# Designing a minibinder against the ATP synthase epsilon chain

A binder at this site had to cover hydrophobic side chains on a set of β-strands while accommodating the charged residues and polar backbone around them. Burying nonpolar surface generally helps, but polar groups that lose their water need new partners. The target was the ATP synthase epsilon chain from Planctomycetota. All structures and binding outcomes described here were predicted by computer, and none came from an experiment.

Target sequence: MGPLVDLREESLVAANKEFRCSIVTPTKAMLDDEEVTYASFPAWDGQHGVMSGQSSMLTRLGTGTLRLDFVEGGSRWFLLDGGFAQVQNDVLTLLTEHAQSAESITMHEAEAELAEANARVTKKDEDRERVERDQRRAMAKKLLVEHAGAHKGI

Starting minibinder, 82 residues: MSEEQVEDIERLLEESKELYRLLGRPEEEIEEAVRLLKRALRKHPGLTDPGEHQAAFKRDNPGILPWYAHIFKEAVREVRSR

Predicted structure:
């Protein structure tokens, strides 16, 4: 970043420096080497932001929203649940157990998933941690659907 | 690709085993995947592009977990960028 940045036009300096991003699930590469200017991903300890020049890192993913800002403009949002985020050589790789683009999630799906997880809360044989993770994922999906509905024109 | 570059990539592939352990993959699966990656690397010594190496590996090993093929591409990219 240069010594002076006009924040009204800051995207012309720092935000335009691209890096590559991939989202890879156990079944496919959902995104592969896409050029982005900013990423915000849900790490285990909170939301982390990444821009070009990020030093090498490896961190565990939690449950939540990935936001990607593309070099051509526009943003996309994804639900991620589990896995790792790795940054190396200006490439962000999200090796995740679950990924779903916001536009493919329906409120019906999200509500059904939440109801299913809630029904398991009272069962003696259920893994409490797994139920809570499933609840978090379903709630994250609901939030993304609400966000995507507000941004259908994106 | 030089023999030194090939050996450097193989070292990165060995180091990547820890990542797969953290991702919860069975040790037998990890060992077999890294073996196949090393074989694919040496099968195509003339390829220079990380994506072409990845594609060749995927063609030769359909059904293998995509994480292995992606990390392979990144290992090739890292050594080629030196």
């Amino acid at each position: 970043m240069g010594p002076l940045v006009d924040l009204r036009e800051e995207s012309l300096v720092a935000a335009n420096k691209e890096f590559r991003c991939s989202i890879v699930t156990p079944t496919k590469a959902m995104l592969d080497d896409e050029e982005v200017t900013y990423a915000s991903f849900p790490a285990w300890d909170g939301q982390h932001g990444v821009m070009s020049g990020q030093s090498s890192m490896l961190t565990r993913l939690g449950t939540g929203t990935l936001r990607l800002d593309f070099v051509e403009g526009g943003s996309r949002w994804f639900l991620l649940d589990g896995g790792f985020a790795q940054v190396q050589n200006d490439v962000l790789t999200l090796l995740t157990e679950h990924a779903q683009s916001a536009e493919s999630i329906t409120m019906h799906e999200a509500e059904a998933e939440l109801a299913e997880a809630n029904a398991r809360v009272t069962k003696k044989d259920e893994d409490r941690e797994r139920v809570e993770r499933d609840q978090r994922r379903a709630m994250a999906k609901k939030l993304l659907v609400e966000h995507a509905g507000a941004h259908k024109g994106i | 690709m030089s023999e030194e570059q090939v050996e450097d990539i193989e070292r990165l592939l060995e180091e990547s085993k820890e990542l797969y352990r953290l991702l919860g993959r069975p040790e037998e699966e990890i060992e077999e995947a890294v073996r196949l990656l090393k074989r694919a690397l040496r099968k195509h010594p003339g390829l220079t592009d990380p994506g072409e190496h990845q594609a060749a590996f995927k063609r030769d090993n359909p059904g293998i977990l995509p994480w292995y093929a992606h990390i392979f591409k990144e290992a090739v990219r890292e050594v080629r960028s030196r």

In the starting model, Leu19, Leu22 and Leu23 of binder helix 1 covered the target's Leu58, Gly83, Phe84 and Leu95. Helix 4 lay against the target's Val24 to Lys28 segment and extended toward its Arg20, Asp32 and Asp33. Each candidate carried one substitution and was compared with the baseline, the best design up to that point.

1. Trp67Tyr, in binder helix 4, was predicted to boost binding. Both rings rested against the target's Val24, Thr25, Pro26 and Leu95, but tryptophan hydrogen-bonded to the target backbone at Val24, whereas tyrosine did so at Thr96. The smaller ring may have fitted better, even though binder Leu23 lost touch with target Gly83. This candidate became the baseline.

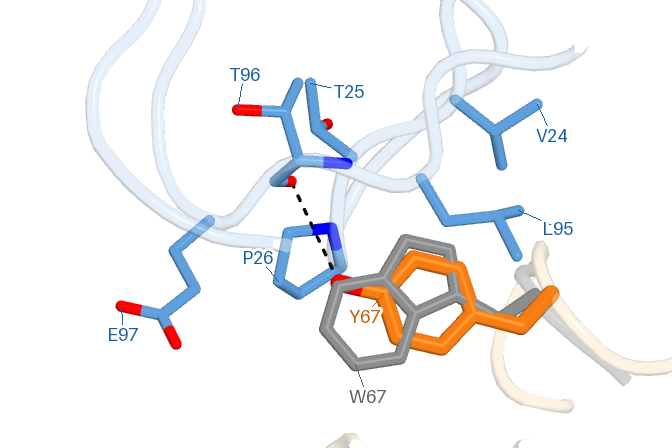
Trp67Tyr is shown near Val24, Pro26, Leu95 and Thr96, with the old side chain gray, the new one orange and these target residues blue. Dashes in these pictures mark polar contacts in a single prediction; only those that persist from model to model count as bonds in the text.

2. Glu78Gln, farther along helix 4, left predicted binding about the same. Glutamate and glutamine each only grazed the target's Gln88 and Asn89, so the charge seemed to matter little here. Binder His70 also lost its hydrogen bond and packing with target Thr93, without evident net cost. The baseline kept Glu78.

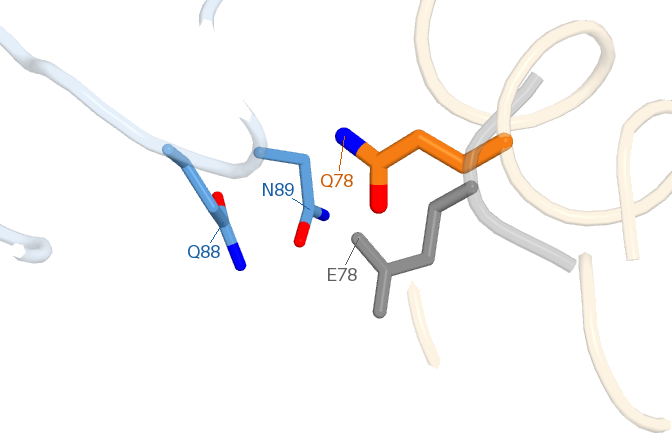
Glu78Gln is shown beside target Gln88 and Asn89.

3. In helix 1, Leu22Tyr was computed to be unfavorable. Tyrosine preserved leucine's contact with target Phe84 and added packing and a hydrogen bond with target Arg60, while binder His70 stopped packing against target Thr93. The new interactions perhaps failed to repay the cost of accommodating a larger, more polar side chain. Leu22 stayed.

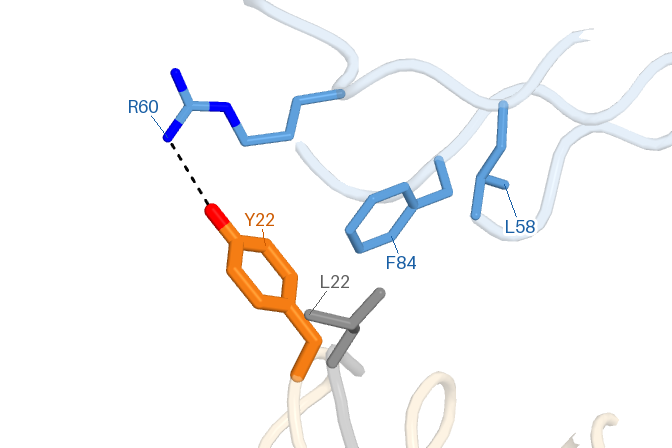
Leu22Tyr appears with target Leu58, Arg60 and Phe84.

4. Gln54Arg, in helix 3, was computed to be favorable. Glutamine had scarcely reached the target's Asp32, whereas arginine formed a salt bridge with it. A longer, positively charged side chain plausibly turned a near miss into a useful interaction at this acidic edge. Arg54 was carried forward.

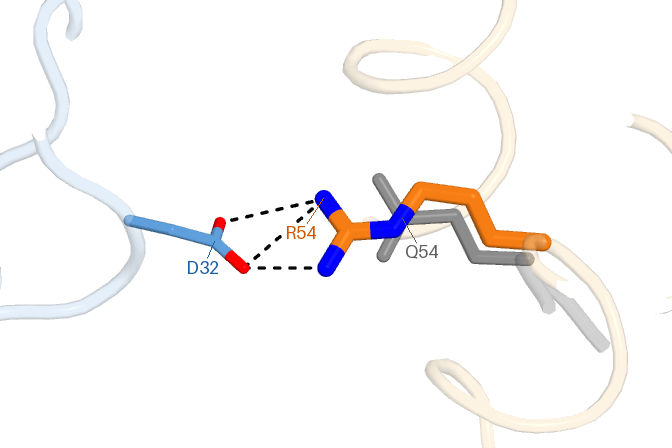
Gln54Arg is drawn next to target Asp32.

5. Pro66Glu, at the start of helix 4, was predicted to diminish binding sharply. Proline had nestled against the target's Pro26, Thr27 and Lys28. The glutamate candidate could not be placed on the target with confidence, so there were no reliable new contacts to explain the result. The baseline was unchanged.

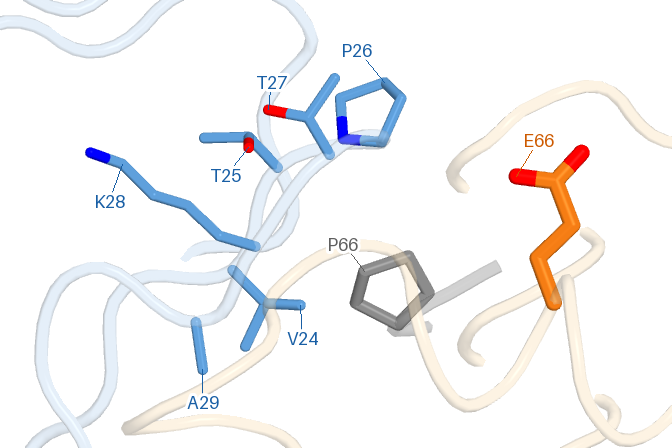
Pro66Glu is overlaid on the earlier design's pose, beside target Val24 through Ala29.

6. Leu65Asn, in the loop before helix 4, was predicted to boost binding. Both side chains touched target Pro26, so the contacts did not explain the gain. Asparagine often stabilizes turns and the beginnings of helices, making an effect on the binder's own shape one possibility. Asn65 joined the baseline.

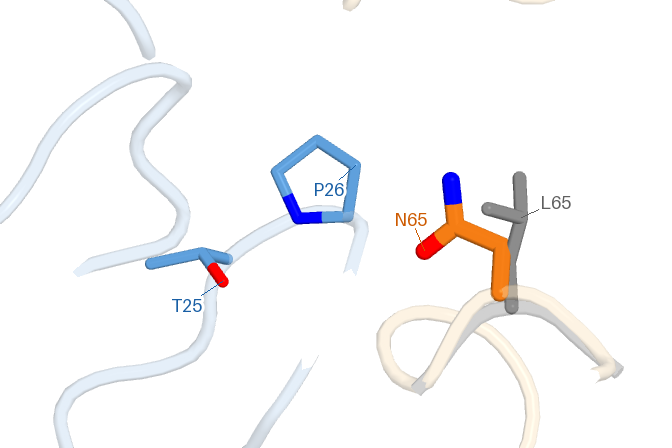
Leu65Asn is shown with target Thr25 and Pro26.

7. The charge reversal Arg11Glu, in helix 1, was computed to be neutral. Neither residue made a persistent contact with the target, which probably explained why such a large chemical change mattered so little. The baseline retained Arg11.

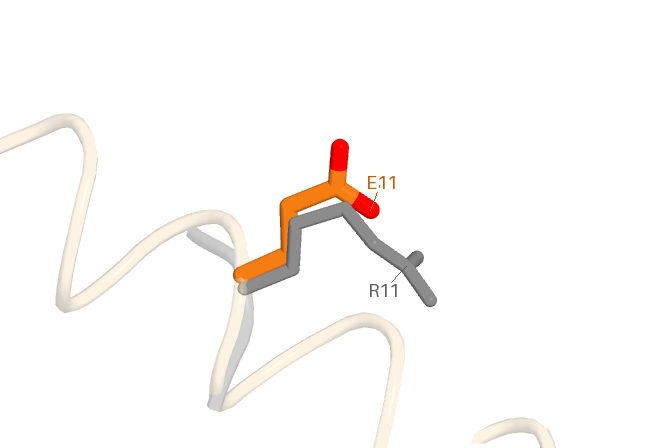
Arg11Glu is shown with no target residue near enough to draw.

8. Glu74His, in helix 4, was computed to be strongly unfavorable. Glutamate had sat near the similarly charged target Asp33. Histidine removed that apparent repulsion and leaned on target Val91, while binder His70 switched its hydrogen bond from target Thr93 to Ser22. Glutamate may have been useful for balancing nearby positive charges, including binder Lys73 and Arg77, and it was kept.

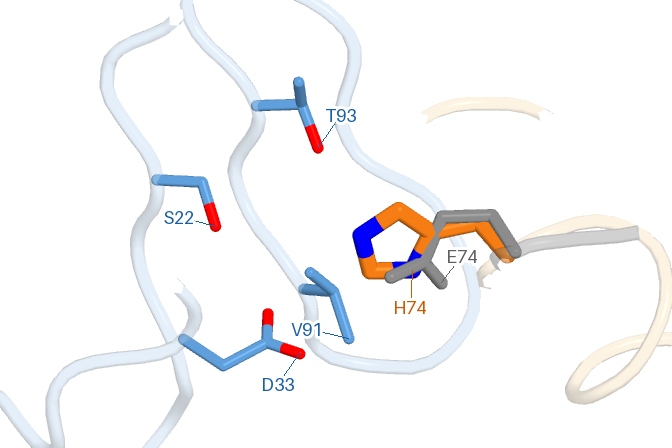
Glu74His appears among target Ser22, Asp33, Val91 and Thr93.

9. At the same position, Glu74Met was predicted to diminish binding. Methionine likewise traded the like-charge pairing with target Asp33 for contact with Val91, this time without disturbing binder His70. Both replacements lacked the carboxylate, suggesting that it contributed more than the apparent repulsion cost. Glu74 remained.

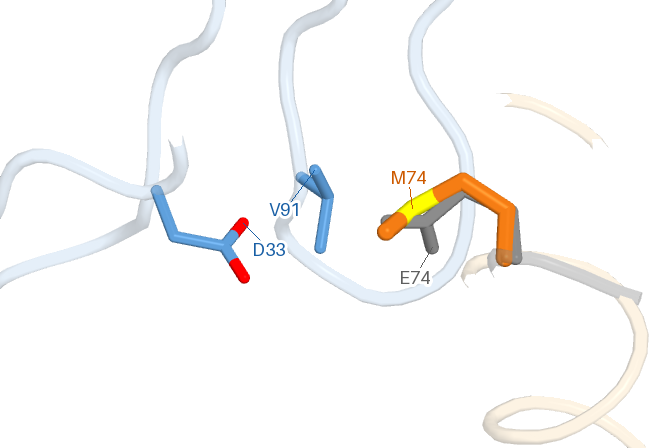
Glu74Met is drawn with target Asp33 and Val91.

10. Arg77Gln, a turn farther along helix 4, was predicted to diminish binding greatly. Arginine had formed a salt bridge with target Asp33 despite lying near the target's positive Arg20. Glutamine hydrogen-bonded to Arg20 instead, and binder His70 lost its hydrogen bond to target Thr93. The shorter amide seemingly offered too little in return, so Arg77 stayed.

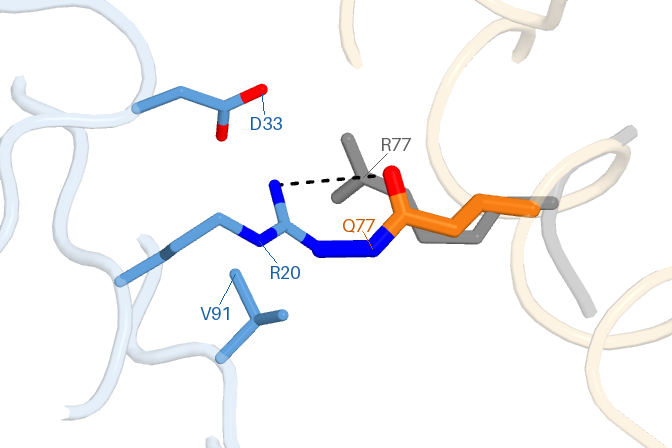
Arg77Gln is shown near target Arg20, Asp33 and Val91.

11. With His70Ser in helix 4, predicted binding hardly changed. Serine still touched target Val24 but gave up histidine's packing and hydrogen bond with Thr93. Meanwhile, binder Ile71 met target Leu95, and binder Glu74 and Arg77 met target Val91. These gains may have offset the loss. The substitution was not adopted.

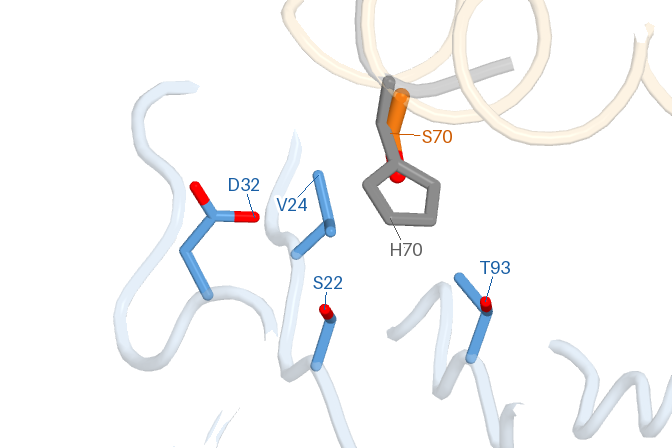
His70Ser appears with target Ser22, Val24, Asp32 and Thr93.

12. Pro66Glu, tried again on the baseline that now contained Asn65, was computed to be favorable. Glutamate kept proline's contacts with target Pro26 and Lys28, exchanged Thr27 for Val24, and formed a backbone-to-backbone hydrogen bond with Pro26. Unlike proline, it has a backbone NH to donate. Binder His70 lost its hydrogen bond to target Thr93. Only Leu65Asn distinguished this candidate from candidate 5, so the neighboring residue may have made the difference, although the earlier uncertain pose limited the comparison. Glu66 entered the baseline.

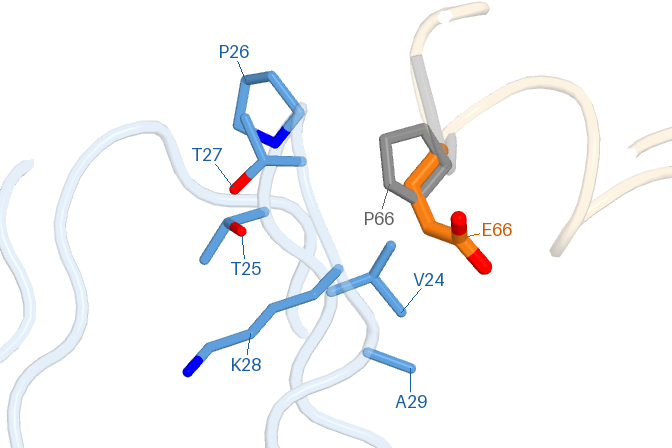
Pro66Glu is shown along target Val24 through Ala29.

13. Tyr67Leu, in helix 4, was computed to be highly unfavorable. Leucine still reached the target's Val24 and Leu95 but no longer covered Thr25 and Pro26, and a new contact between binder Glu66 and target Thr27 did not compensate. Tryptophan and tyrosine had both spanned this patch, suggesting that it called for a broad aromatic ring. Tyr67 was retained.

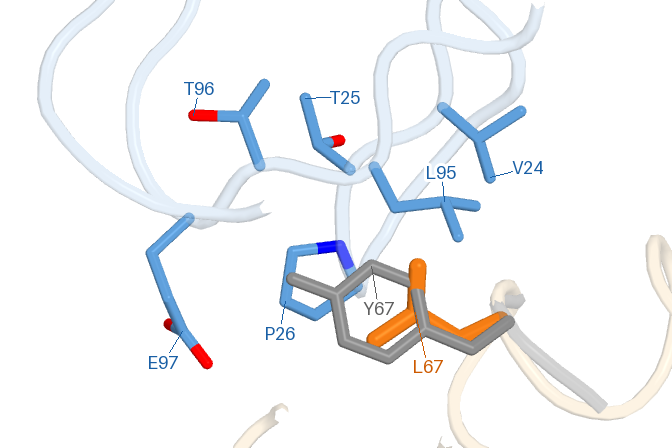
Tyr67Leu is drawn beside target Val24, Thr25, Pro26 and Leu95.

14. Arg77Trp, in helix 4, made little difference to computed binding. Tryptophan lay against target Arg20 as arginine had, shedding both the repulsion there and the salt bridge to Asp33. Binder Glu74 gained a salt bridge with Arg20, while binder Lys73 came near that same positive charge. Set beside the glutamine result, this suggested that the Asp33 bridge was dispensable when bulk and other interactions compensated. The baseline kept Arg77.

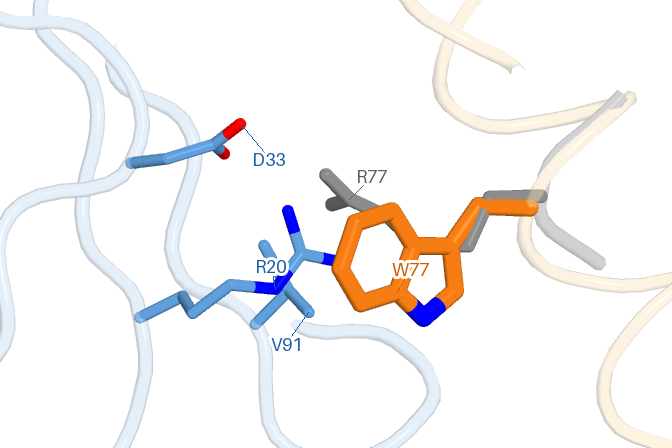
Arg77Trp appears near target Arg20, Asp33 and Val91.

15. Arg25Phe, in the loop after helix 1, was predicted to diminish binding. Arginine had only brushed target Glu97, and phenylalanine found no lasting partner. Binder Leu23 lost contact with target Leu95, although binder Glu66 gained target Thr27. Poorer helix 1 packing or the loss of a weak charge attraction could have been responsible. Arg25 stayed.

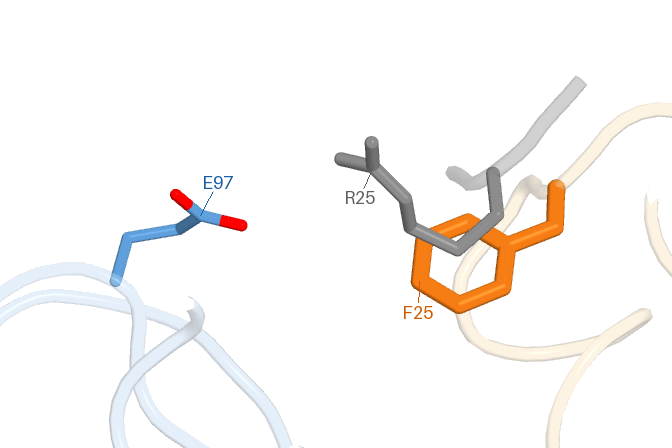
Arg25Phe is shown with target Glu97.

16. For Leu19Phe, in helix 1, the computed effect was very unfavorable. Phenylalanine maintained leucine's contacts with target Leu58 and Leu95 and added Phe84, while binder Glu66 picked up target Thr27. These contacts did not explain the loss, though the rigid ring may have been too bulky to let the helix sit well. Leu19 was kept.

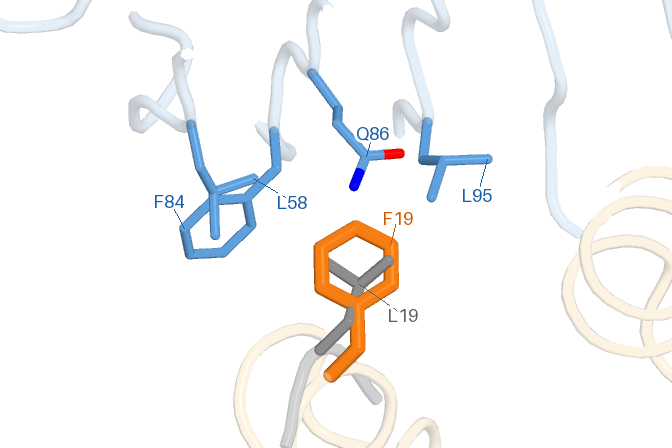
Leu19Phe is drawn among target Leu58, Phe84, Gln86 and Leu95.

17. Glu78Ile, in helix 4, was predicted neither to boost nor to diminish binding appreciably. In this baseline glutamate hydrogen-bonded to target Asn89, whereas isoleucine merely skimmed Gln88 and Asn89. Binder Arg77 also lost its salt bridge to target Asp33. As with glutamine, the position appeared tolerant, and the baseline stood.

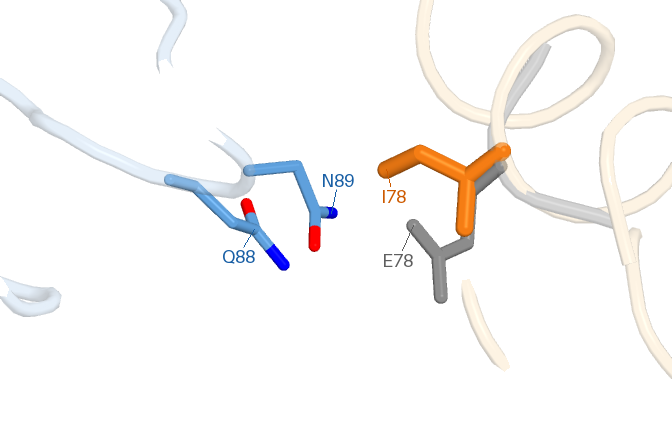
Glu78Ile appears beside target Gln88 and Asn89.

18. Glu66Thr, at the start of helix 4, was computed to be roughly neutral. Threonine preserved glutamate's packing and its backbone bond to target Pro26, adding contact with Thr27 and hydrogen bonds to the backbone of Pro26, Thr27 and Lys28. Binder Glu74 also gained a salt bridge with target Arg20. The new polar interactions may only have repaid the cost of displacing water. Glu66 remained.

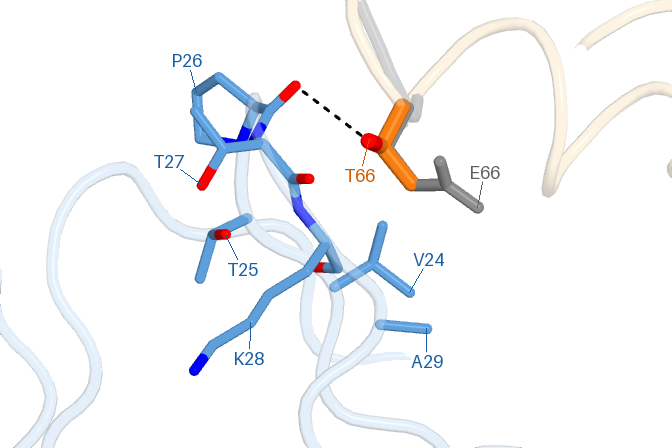
Glu66Thr is shown along target Val24 through Ala29.

The best design overall was candidate 12, which combined Gln54Arg, Leu65Asn, Pro66Glu and Trp67Tyr. It had a confidently modelled interface and was predicted to bind far better than the starting design.

Final sequence: MSEEQVEDIERLLEESKELYRLLGRPEEEIEEAVRLLKRALRKHPGLTDPGEHRAAFKRDNPGINEYYAHIFKEAVREVRSR

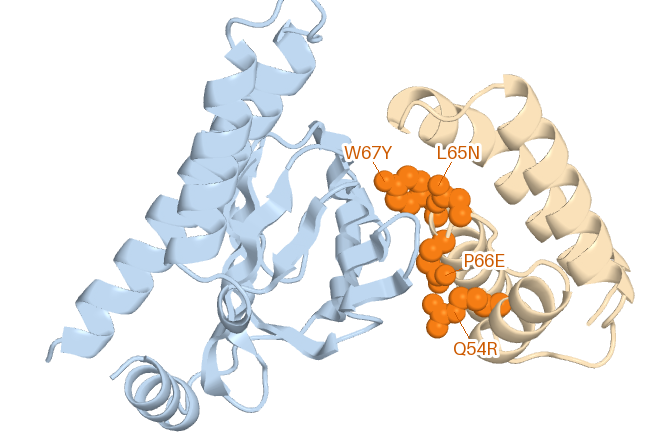
The final complex is shown with the target pale blue, the binder pale orange and the side chains that differ from the start as orange spheres.

The predictions favored a binder that covered the hydrophobic strands with leucines at positions 19, 22 and 23 and an aromatic ring at 67, where tyrosine did best. Beside the target's Pro26 loop, they favored Asn65 and, with it in place, glutamate or threonine at 66, each able to form a backbone hydrogen bond. At the charged edge, the favored arrangement paired binder Arg54 and Lys73 with the target's aspartates, kept the acidic Glu74, and placed a large side chain, arginine or tryptophan, at 77. Leu23 and Lys73 were never varied, so their roles rested on contacts alone, while positions 11, 70 and 78 tolerated the substitutions tried.

The predictions argued against aromatic replacements at binder positions 19, 22 and 25, leucine at 67, glutamine at 77, removing the acid at 74, and introducing Glu66 beside Leu65. Extra contacts alone were a poor guide, since several candidates gained them while predicted binding stayed level or fell.